Target: transposase from Enterococcus (possibly one domain of it): FHIVQHLNRFFDAVRKRVMKTLDQKDPIQAKQYRQLKSLFKLLLKSEDRLDYNTLTKRRNYNWRLLTETEVVDRLLKISPELKTAYRYYQDLLTAYQEKDPDTFFQLLRAMPGEVPLELHHIKKAFFKYEKGIRLALLKKYSNARLENLHTGFCCKVLNLLSNKVE
Starting binder, a nanobody numbered sequentially along the chain: QVQLVESGGGLVQAGGSLRLSCAASGYDPIHYSIGWFRQAPGKEREGVAAMADYLGLTLYADSVKGRFTISRDKGKNTVYLQMDSLKPEDTATYYCAASRYFRITSRAYQWGQGTQVTVSS

The predicted pose of the binder on its target:
């Protein structure tokens, strides 16, 4: 069961729906369509991996020097729906990466108003398997330590974790 | 760009109350959440309370549930942390922070200077 794959599918479906609302006869909206089409990988990137220091010339922005975070901010201005969905997507992804099932399921329950159809089926599955998901997230640290102690591999992992903490 | 100014720290007796304020400028509730974090000497910085305003969601650390309340002034860009029933173990430097998501990373966009809260026995 691939939680991250489902989250990525959700957000990408929202991006595609927003693109379909853009009037290609309007030069501004046609440009916005091309921007969303060609730069989508930055929107699917975990926000903590976005580069906020490196300036790169961006063809989609008249070769202006922009960081990855500046590009994402410009893309999100295209649609309030996209901006809200991006925030929700990144909050869920962060809770998953932090191994925080309480926050993850609180975010899923707290979603306001109408839920996009793309999320409806995914929410059903996540709540159906909630107990298993919670156990897997909480047990990862304990089980990884115990299983790693049974093999020579575990000594390398414990040394890496000790250096990371220090 | 979000700018954060903290106030309200001080010395208080156990069982007492304090209200911390975080004045935020440039704040967009869809783009940012505001959180309170604390760090005691010799300990790692920990999350205390967070608000995802776009969802109407508030979160608290287990150690402060029922005692601390995060809120926002509707007409102003000010976030509060009401701290009741204070204990000596609540003694720490408290930080206001703005983040694009619920965890605070090294890439947090703005941290306040911190305000000291000291709870005496």
């Amino acid at each position: 069961f691939h939680i991250v794959q489902h989250l990525n599918r959700f957000f990408d479906a929202v991006r595609k729906r927003v693109m379909k609302t853009l009037d290609q006869k309007d030069p501004i909206q046609a440009k916005q369509y091309r921007q969303l089409k060609s730069l989508f990988k930055l929107l699917l990137k975990s926000e903590d991996r976005l580069d906020y220091n490196t300036l790169t010339k961006r063809r989609n922005y008249n070769w202006r020097l922009l960081t990855e975070t500046e590009v994402v901010d410009r893309l999100l201005k295209i649609s309030p729906e996209l901006k809200t969905a991006y925030r929700y997507y990144q909050d869920l992804l962060t809770a998953y990466q932090e191994k925080d099932p309480d926050t993850f399921f609180q975010l899923l329950r707290a979603m306001p108003g109408e839920v996009p159809l793309e999320l409806h089926h995914i929410k059903k599955a996540f709540f159906k398997y909630e107990k298993g998901i919670r156990l897997a997230l909480l047990k990862k640290y304990s089980n990884a330590r115990l299983e790693n102690l049974h093999t020579g591999f575990c000594c390398k992992v414990l040394n890496l974790l000790s250096n990371k903490v220090e | 760009q979000v700018q954060l100014v903290e106030s309200g720290g001080g010395l208080v007796q156990a069982g007492g109350s304090l209200r911390l304020s975080c004045a935020a400028s440039g704040y967009d509730p869809i783009h940012y959440s505001i959180g309170w974090f604390r760090q005691a000497p010799g300990k790692e910085r920990e999350g205390v309370a967070a608000m995802a305003d776009y969802l109407g969601l508030t979160l608290y650390a287990d150690s402060v549930k029922g005692r601390f309340t995060i809120s926002r002034d509707k007409g102003k860009n000010t976030v509060y942390l009401q701290m009741d029933s204070l204990k000596p173990e609540d003694t720490a430097t408290y930080y206001c922070a703005a983040s694009r998501y619920f965890r605070i990373t090294s890439r947090a966009y703005q941290w306040g200077q911190g305000t000291q809260v000291t709870v005496s026995s």

Every structure and every effect described here is computed by a model; nothing has been tested at the bench.

## Mutant 1: positions 31 and 102

Does His31→Trp/Phe102→Leu compromise recognition of the target? In the baseline, His31 in CDR1 packs against the target's Lys83 and hydrogen-bonds to it. Phe102 in CDR3 packs on the target's Thr103, while its backbone hydrogen-bonds to Asp91.

Result: Yes, recognition is predicted to be badly compromised, and the baseline stays. The model finds no reliable placement for this mutant, so there are no new contacts to read, and the pair doesn't show which mutation is responsible.

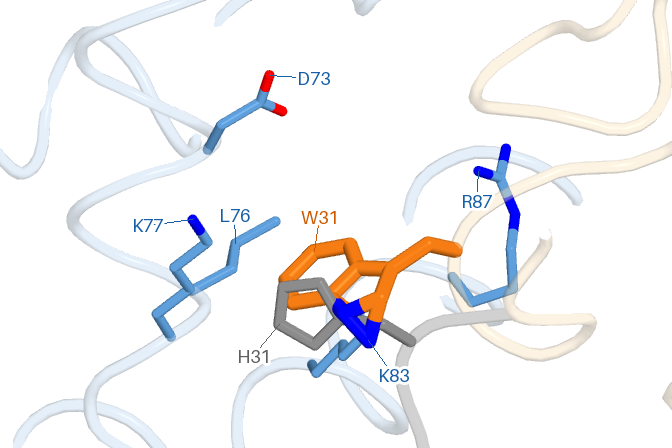
Close-up of His31→Trp near the target's Asp73, Leu76, Lys77, Lys83 and Arg87, with the old side chain gray, the new one orange and the target's residues blue. Only one of the repeated predictions is pictured each time, with dashes for its possible hydrogen bonds; only those that persist from model to model count as bonds in the text.

## Mutant 2: positions 31 and 101

Would the His31→Trp/Tyr101→Thr variant bind the target weaker than the baseline, or stronger? His31 still sits on the target's Lys83. Tyr101, in CDR3, packs on the target's Glu47 and Thr94.

Result: Much stronger, the model predicts, and both mutations enter the baseline. Trp31 now packs on the target's Asp73, Leu76, Lys77 and Lys83, and Thr101 on Glu47 and Gln90. The larger aromatic ring of Trp probably covers more surface than His does, though the two mutations' shares can't be separated.

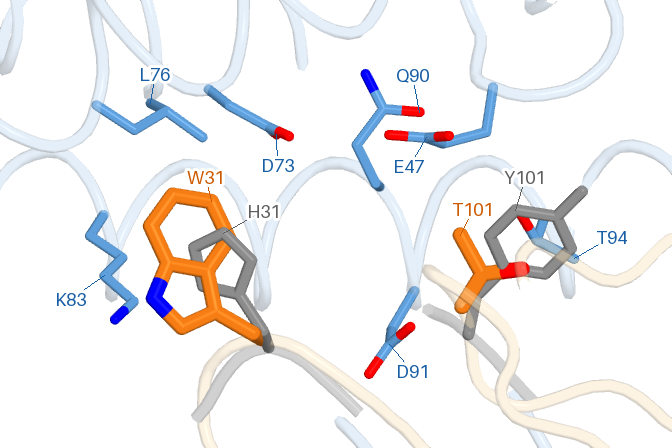
Close-up of Tyr101→Thr and His31→Trp with the target's Glu47, Asp73, Leu76, Lys83, Gln90, Asp91 and Thr94.

## Mutant 3: position 32

Tell me plainly whether Tyr32→Gln helps or harms the binder's binding. Tyr32, in CDR1, only grazes the target's Arg87.

Result: It helps, by a clear margin in the prediction, and Gln32 joins the baseline. Gln32 grazes Arg87 just as Tyr32 did. The changes lie elsewhere: Tyr54 gains a hydrogen bond to the backbone of the target's Tyr88, Leu55 reaches Pro112, and Thr101 hydrogen-bonds to Thr94, while Ser33 loses its bond to Arg87. How position 32 brings this about isn't visible in the contacts.

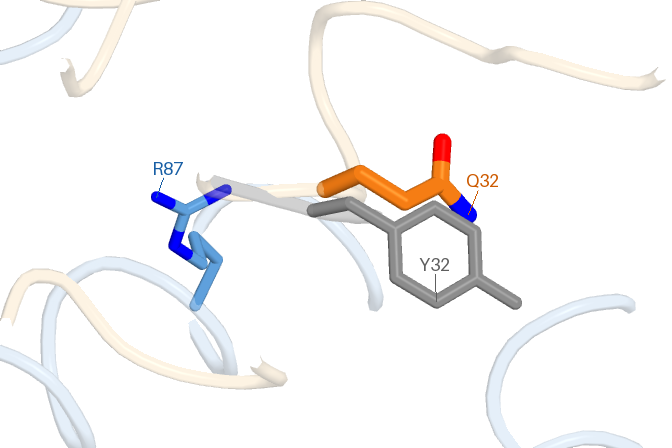
Close-up of Tyr32→Gln beside the target's Arg87.

## Mutant 4: positions 32 and 101

Should Gln32→Glu/Thr101→Gln be avoided? Gln32 lies at the edge of the target's Arg87. Thr101 packs on the target's Glu47, Gln90 and Thr94 and hydrogen-bonds to Thr94.

Result: Yes, predicted binding drops steeply, and the baseline stays. Glu32 still only grazes Arg87. Gln101 keeps the bond to Thr94 but swaps its packing on Glu47, Gln90 and Thr94 for Asp48. Gln is longer than Thr and may fit this spot less well, but the mutations were made together.

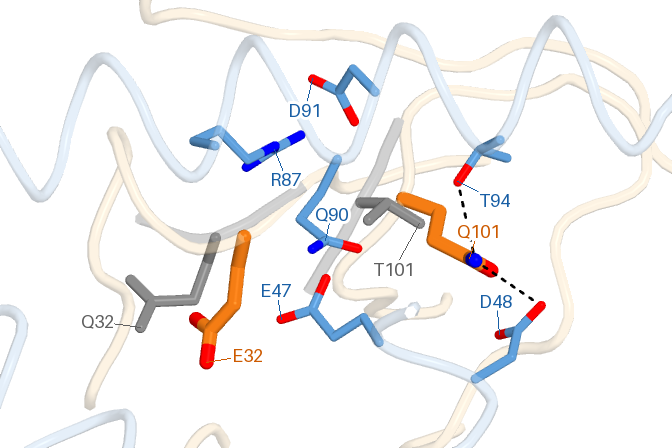
Close-up of Thr101→Gln and Gln32→Glu with the target's Glu47, Asp48, Arg87, Gln90, Asp91 and Thr94.

## Mutant 5: position 100

Does Arg100→Ser compromise recognition of the target? Arg100, in CDR3, forms salt bridges with the target's Glu47 and Asp73 and packs on Glu47, Tyr52 and Thr69.

Result: Yes, severely, according to the model; the baseline is unchanged. Ser100 holds no steady contact, the binder shifts on the target, and Thr101 loses its packing on Glu47 and Gln90. Ser is short and uncharged, so it likely can't replace the pairing with the two acids.

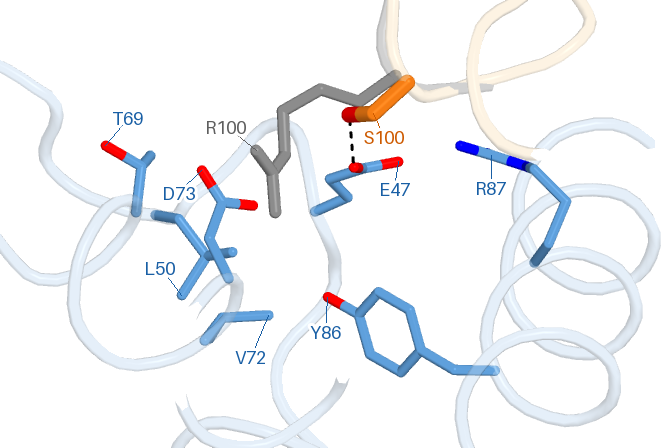
Close-up of Arg100→Ser with the target's Glu47, Leu50, Thr69, Val72, Asp73, Tyr86 and Arg87.

## Mutant 6: positions 32 and 102

Would the Gln32→Pro/Phe102→Met variant bind the target weaker than the baseline, or stronger? Gln32 touches the target's Arg87 only lightly. Phe102 packs on the target's Asp91, Thr103 and Leu107, and its backbone hydrogen-bonds to Asp91.

Result: Far weaker, the model expects, and neither mutation is kept. No dependable pose emerges, so the contacts offer no explanation and the blame can't be divided.

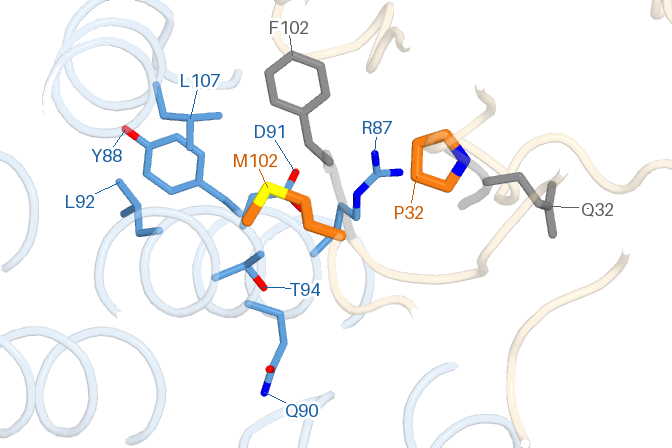
Close-up of Phe102→Met and Gln32→Pro, laid onto the earlier design's pose, with the target's Arg87, Tyr88, Gln90, Asp91, Leu92, Thr94 and Leu107.

## Mutant 7: position 101

Tell me plainly whether Thr101→Ser helps or harms the binder's binding. Thr101 packs on the target's Glu47, Gln90 and Thr94 and hydrogen-bonds to Thr94.

Result: It harms, and the predicted loss is large; Thr101 stays. The model can't settle this mutant on the target. Ser keeps the hydroxyl but lacks Thr's methyl group, which suggests that the hydroxyl alone isn't enough here.

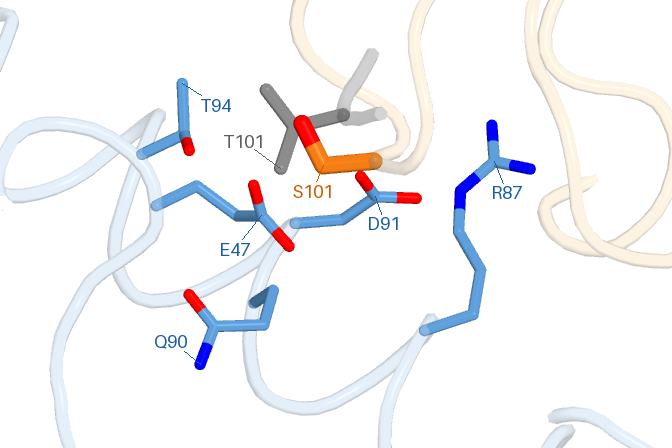
Close-up of Thr101→Ser, laid onto the earlier design's pose, with the target's Glu47, Arg87, Gln90, Asp91 and Thr94.

## Mutant 8: position 101 again

Should Thr101→Lys be avoided? The baseline's Thr101 is in the same setting, against the target's Glu47, Gln90 and Thr94.

Result: Yes, predicted binding falls sharply, and the baseline stands. Lys101 gains a salt bridge with the target's Asp48 and keeps its contacts with Glu47 and Thr94, but it loses Gln90. Nearby, Arg100 no longer packs on Tyr52 or Thr69. The longer side chain probably disturbs its neighbors by more than its new charge pairing repays.

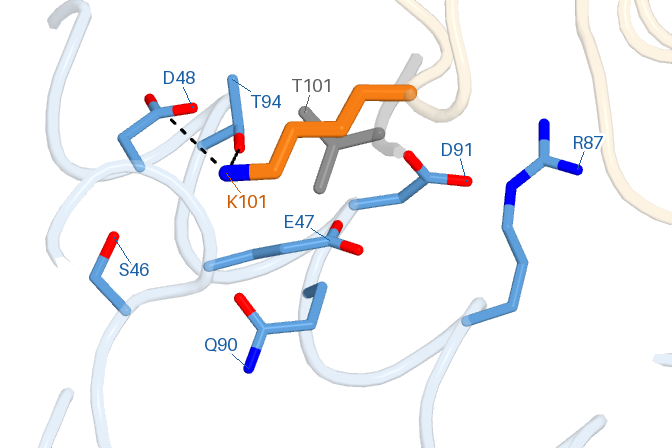
Close-up of Thr101→Lys with the target's Ser46, Glu47, Asp48, Arg87, Gln90, Asp91 and Thr94.

## Mutant 9: position 55

Does Leu55→Tyr compromise recognition of the target? Leu55, in CDR2, packs on the target's Tyr88, Ala110 and Pro112.

Result: No, recognition is predicted to be about the same, and Leu55 is retained. Tyr55 touches more of the target, including Arg87, Leu107 and Met111, and hydrogen-bonds to Asp91. Yet Tyr54 gives up its own bond to Asp91, so the gains and losses may roughly cancel.

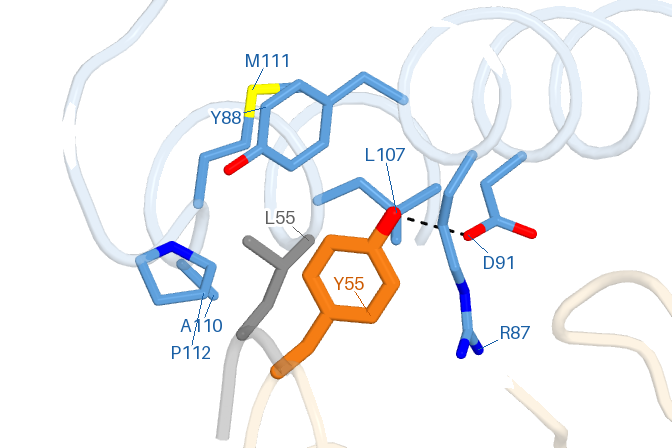
Close-up of Leu55→Tyr with the target's Arg87, Tyr88, Asp91, Leu107, Ala110, Met111 and Pro112.

## Mutant 10: position 101 once more

Would the Thr101→Arg variant bind the target weaker than the baseline, or stronger? Thr101 still packs on the target's Glu47, Gln90 and Thr94, with its hydrogen bond to Thr94.

Result: Weaker, the model predicts, by a clear margin; Thr101 remains. Arg101 forms a salt bridge with the target's Asp48 but loses Glu47, Gln90 and the hydrogen bond. Arg100 again lets go of Tyr52 and Thr69. As with Lys, bulk seems to cost more than charge returns.

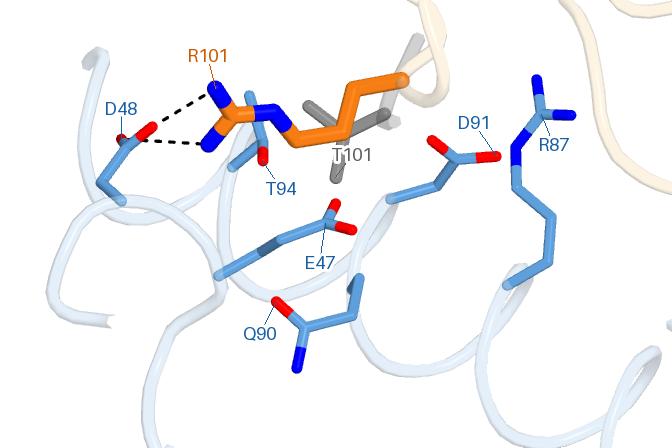
Close-up of Thr101→Arg with the target's Glu47, Asp48, Arg87, Gln90, Asp91 and Thr94.

## Mutant 11: positions 102 and 104

Tell me plainly whether Phe102→Leu/Ile104→Leu helps or harms the binder's binding. Phe102 packs on the target's Asp91, Thr103 and Leu107, and its backbone hydrogen-bonds to Asp91. Ile104, also in CDR3, has no steady contact.

Result: It helps, with a clear predicted gain, and both mutations are carried forward. Leu102 keeps only the backbone bond, and Leu104 just brushes Glu98. The binder's Leu59 now packs on Thr103, and the backbone of Arg100 bonds to Arg87, though Arg100 loses its salt bridge with Glu47. The smaller Leu102 may leave Leu59 room, but the contacts don't fully account for the gain.

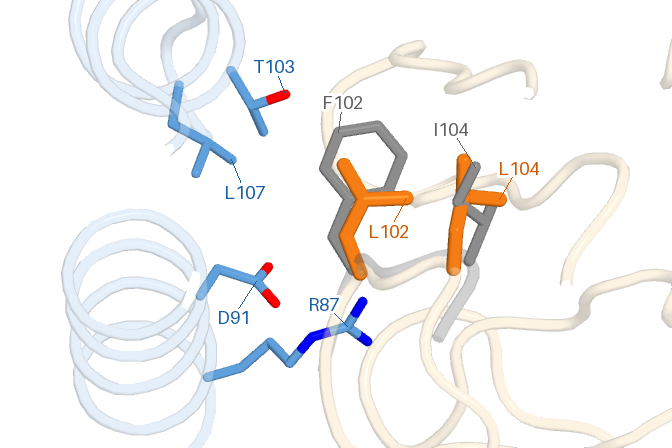
Close-up of Phe102→Leu and Ile104→Leu with the target's Arg87, Asp91, Thr103 and Leu107.

## Mutant 12: positions 57 and 107

Should Leu57→Ala/Arg107→Gly be avoided? Leu57, in CDR2, packs on the target's Gln106, Leu107 and Ala110. Arg107, in CDR3, forms a salt bridge with Glu47 and hydrogen-bonds to the backbone of Glu47, Asp48 and Leu50.

Result: Yes, predicted binding collapses, and the baseline holds. The model offers no trustworthy pose. Both replacements remove most of a side chain that was in contact, a plausible cause, but the two losses can't be weighed separately.

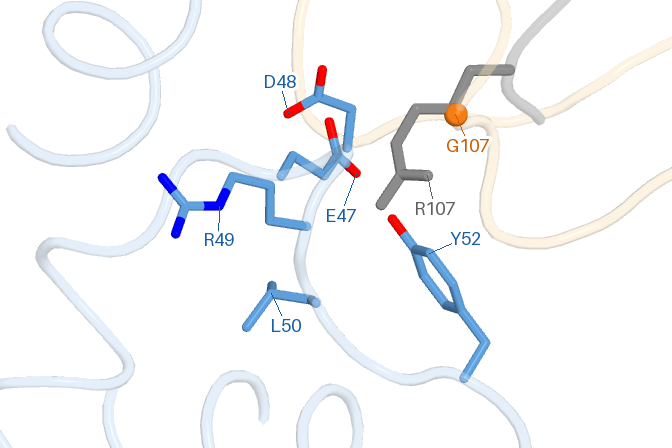
Close-up of Arg107→Gly with the target's Glu47, Asp48, Arg49, Leu50 and Tyr52.

## Mutant 13: positions 55 and 102

Does Leu55→Asn/Leu102→Arg compromise recognition of the target? Leu55 packs on the target's Tyr88, Ala110 and Pro112, and the backbone of Leu102 hydrogen-bonds to Asp91.

Result: Yes, heavily, in the model's estimate; neither mutation is kept. No clear placement is found. Polar Asn is probably a poorer partner for Ala110 and Pro112 than Leu, but Arg102 could be equally to blame.

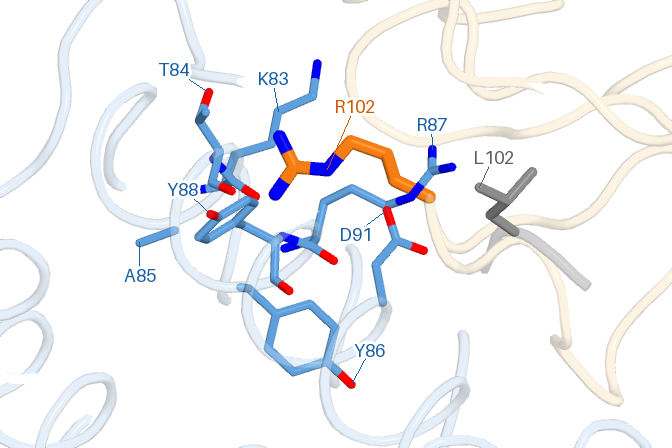
Close-up of Leu102→Arg, laid onto the earlier design's pose, with the target's Lys83, Thr84, Ala85, Tyr86, Arg87, Tyr88 and Asp91.

## Mutant 14: positions 28 and 101

Would the Asp28→Asn/Thr101→Leu variant bind the target weaker than the baseline, or stronger? Asp28, in CDR1, forms a salt bridge with the target's Lys83. Thr101 packs on Glu47, Gln90, Asp91 and Thr94 and hydrogen-bonds to Thr94.

Result: Much weaker, the model predicts, so the baseline stays. The pose is unresolved. Asn lacks the charge that pairs with Lys83, and Leu lacks the hydroxyl that bonds to Thr94; either loss could contribute.

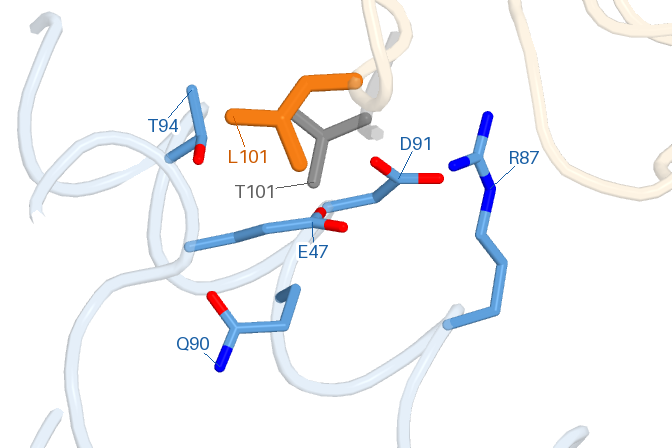
Close-up of Thr101→Leu with the target's Glu47, Arg87, Gln90, Asp91 and Thr94.

## Mutant 15: positions 55 and 57

Tell me plainly whether Leu55→Ile/Leu57→Trp helps or harms the binder's binding. Leu55 rests on the target's Tyr88, Ala110 and Pro112, and Leu57 on Gln106, Leu107 and Ala110.

Result: It harms, with a large predicted loss, and both Leu residues remain. The model reaches no firm pose. Both replacements are still nonpolar, so shape or size may matter here, with Trp much the bulkier change.

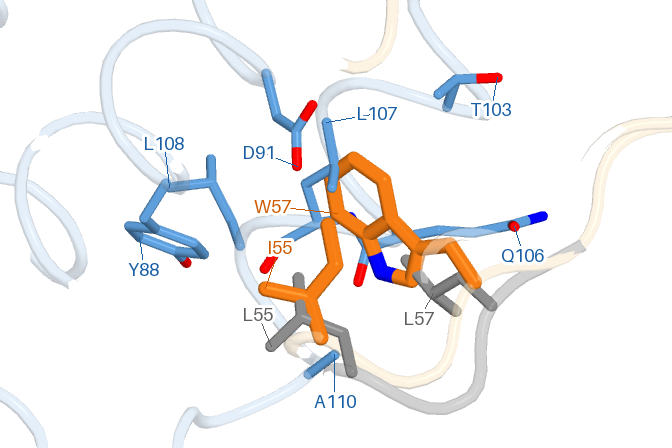
Close-up of Leu55→Ile and Leu57→Trp, laid onto the earlier design's pose, with the target's Tyr88, Asp91, Thr103, Gln106, Leu107, Leu108 and Ala110.

## Mutant 16: positions 100 and 109

Should Arg100→Ser/Tyr109→Leu be avoided? Arg100 forms a salt bridge with the target's Asp73 and packs on Glu47, Tyr52 and Thr69. Tyr109, in CDR3, packs on Tyr52.

Result: Yes, predicted binding drops greatly, and the baseline is kept. No usable pose appears. Losing the charge at position 100 is a likely factor, since Ser did badly there alone; the part played by Leu109 is unknown.

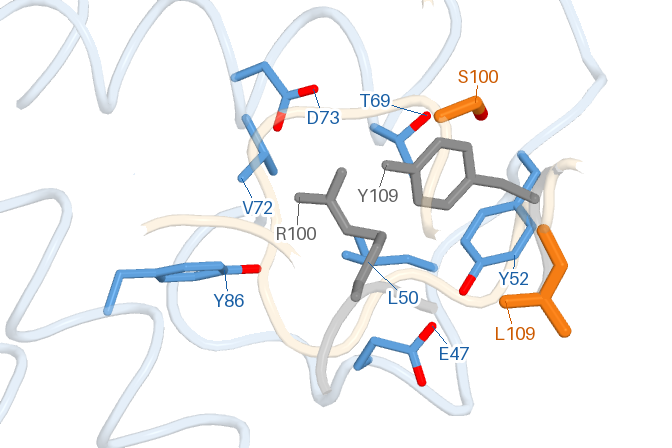
Close-up of Arg100→Ser and Tyr109→Leu, laid onto the earlier design's pose, with the target's Glu47, Leu50, Tyr52, Thr69, Val72, Asp73 and Tyr86.

## Mutant 17: positions 30 and 59

Does Ile30→Asn/Leu59→Tyr compromise recognition of the target? Ile30, in CDR1, packs on the target's Lys83, and its backbone hydrogen-bonds to Arg87. Leu59, in CDR2, packs on Thr103.

Result: Yes, strongly, by prediction, and neither mutation is adopted. The model can't place the mutant with confidence, and nothing separates the polar Asn from the bulkier Tyr as the cause.

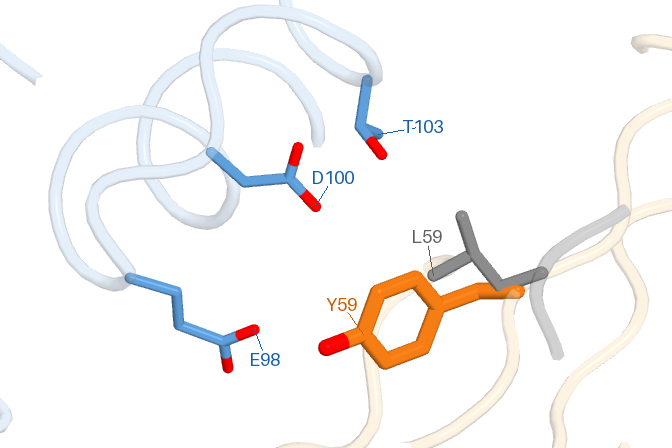
Close-up of Leu59→Tyr with the target's Glu98, Asp100 and Thr103.

## Which design comes out on top?

The best is mutant 11, which carries His31→Trp, Tyr32→Gln, Tyr101→Thr, Phe102→Leu and Ile104→Leu. It is predicted to bind far better than the starting binder.

Final binder: QVQLVESGGGLVQAGGSLRLSCAASGYDPIWQSIGWFRQAPGKEREGVAAMADYLGLTLYADSVKGRFTISRDKGKNTVYLQMDSLKPEDTATYYCAASRTLRLTSRAYQWGQGTQVTVSS

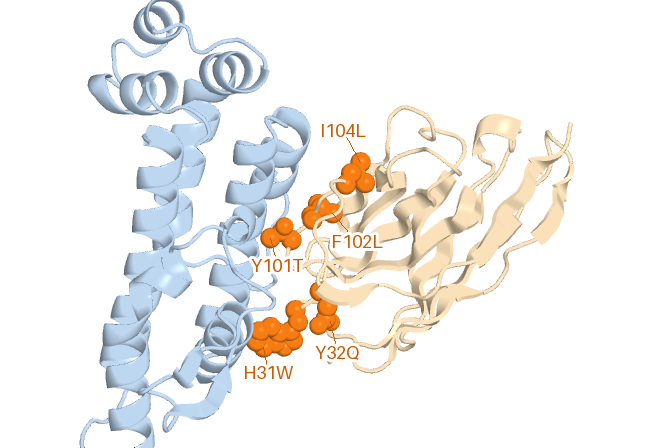
The whole final complex, target pale blue and binder pale orange, with the side chains that differ from the start as orange spheres.

## What does this target want from a binder?

The predictions favor a positive charge at position 100, facing the target's Glu47 and Asp73; Ser fails there even alone. Arg103 and Arg107 also meet acidic residues, but only Arg107 was varied, and only alongside another change. Asp28 suits Lys83, with the same caveat.

Position 101 favors Thr, small with both a methyl and a hydroxyl. Ser, Lys and Arg each do worse alone, and Gln and Leu do worse in pairs. Extra charge near Asp48 is no substitute.

In CDR2, the predictions favor nonpolar side chains at 55 and 57, against Tyr88, Leu107 and Ala110. Tyr is tolerated at 55; Asn or Ile there, and Ala or Trp at 57, appear only in failed pairs.

Trp31 offers broad aromatic packing near Lys83, but it succeeds with Thr101 and fails with Leu102 in the original background. Leu102 later succeeds beside Leu104, so context matters. Gln is favored at 32, for reasons the contacts leave open.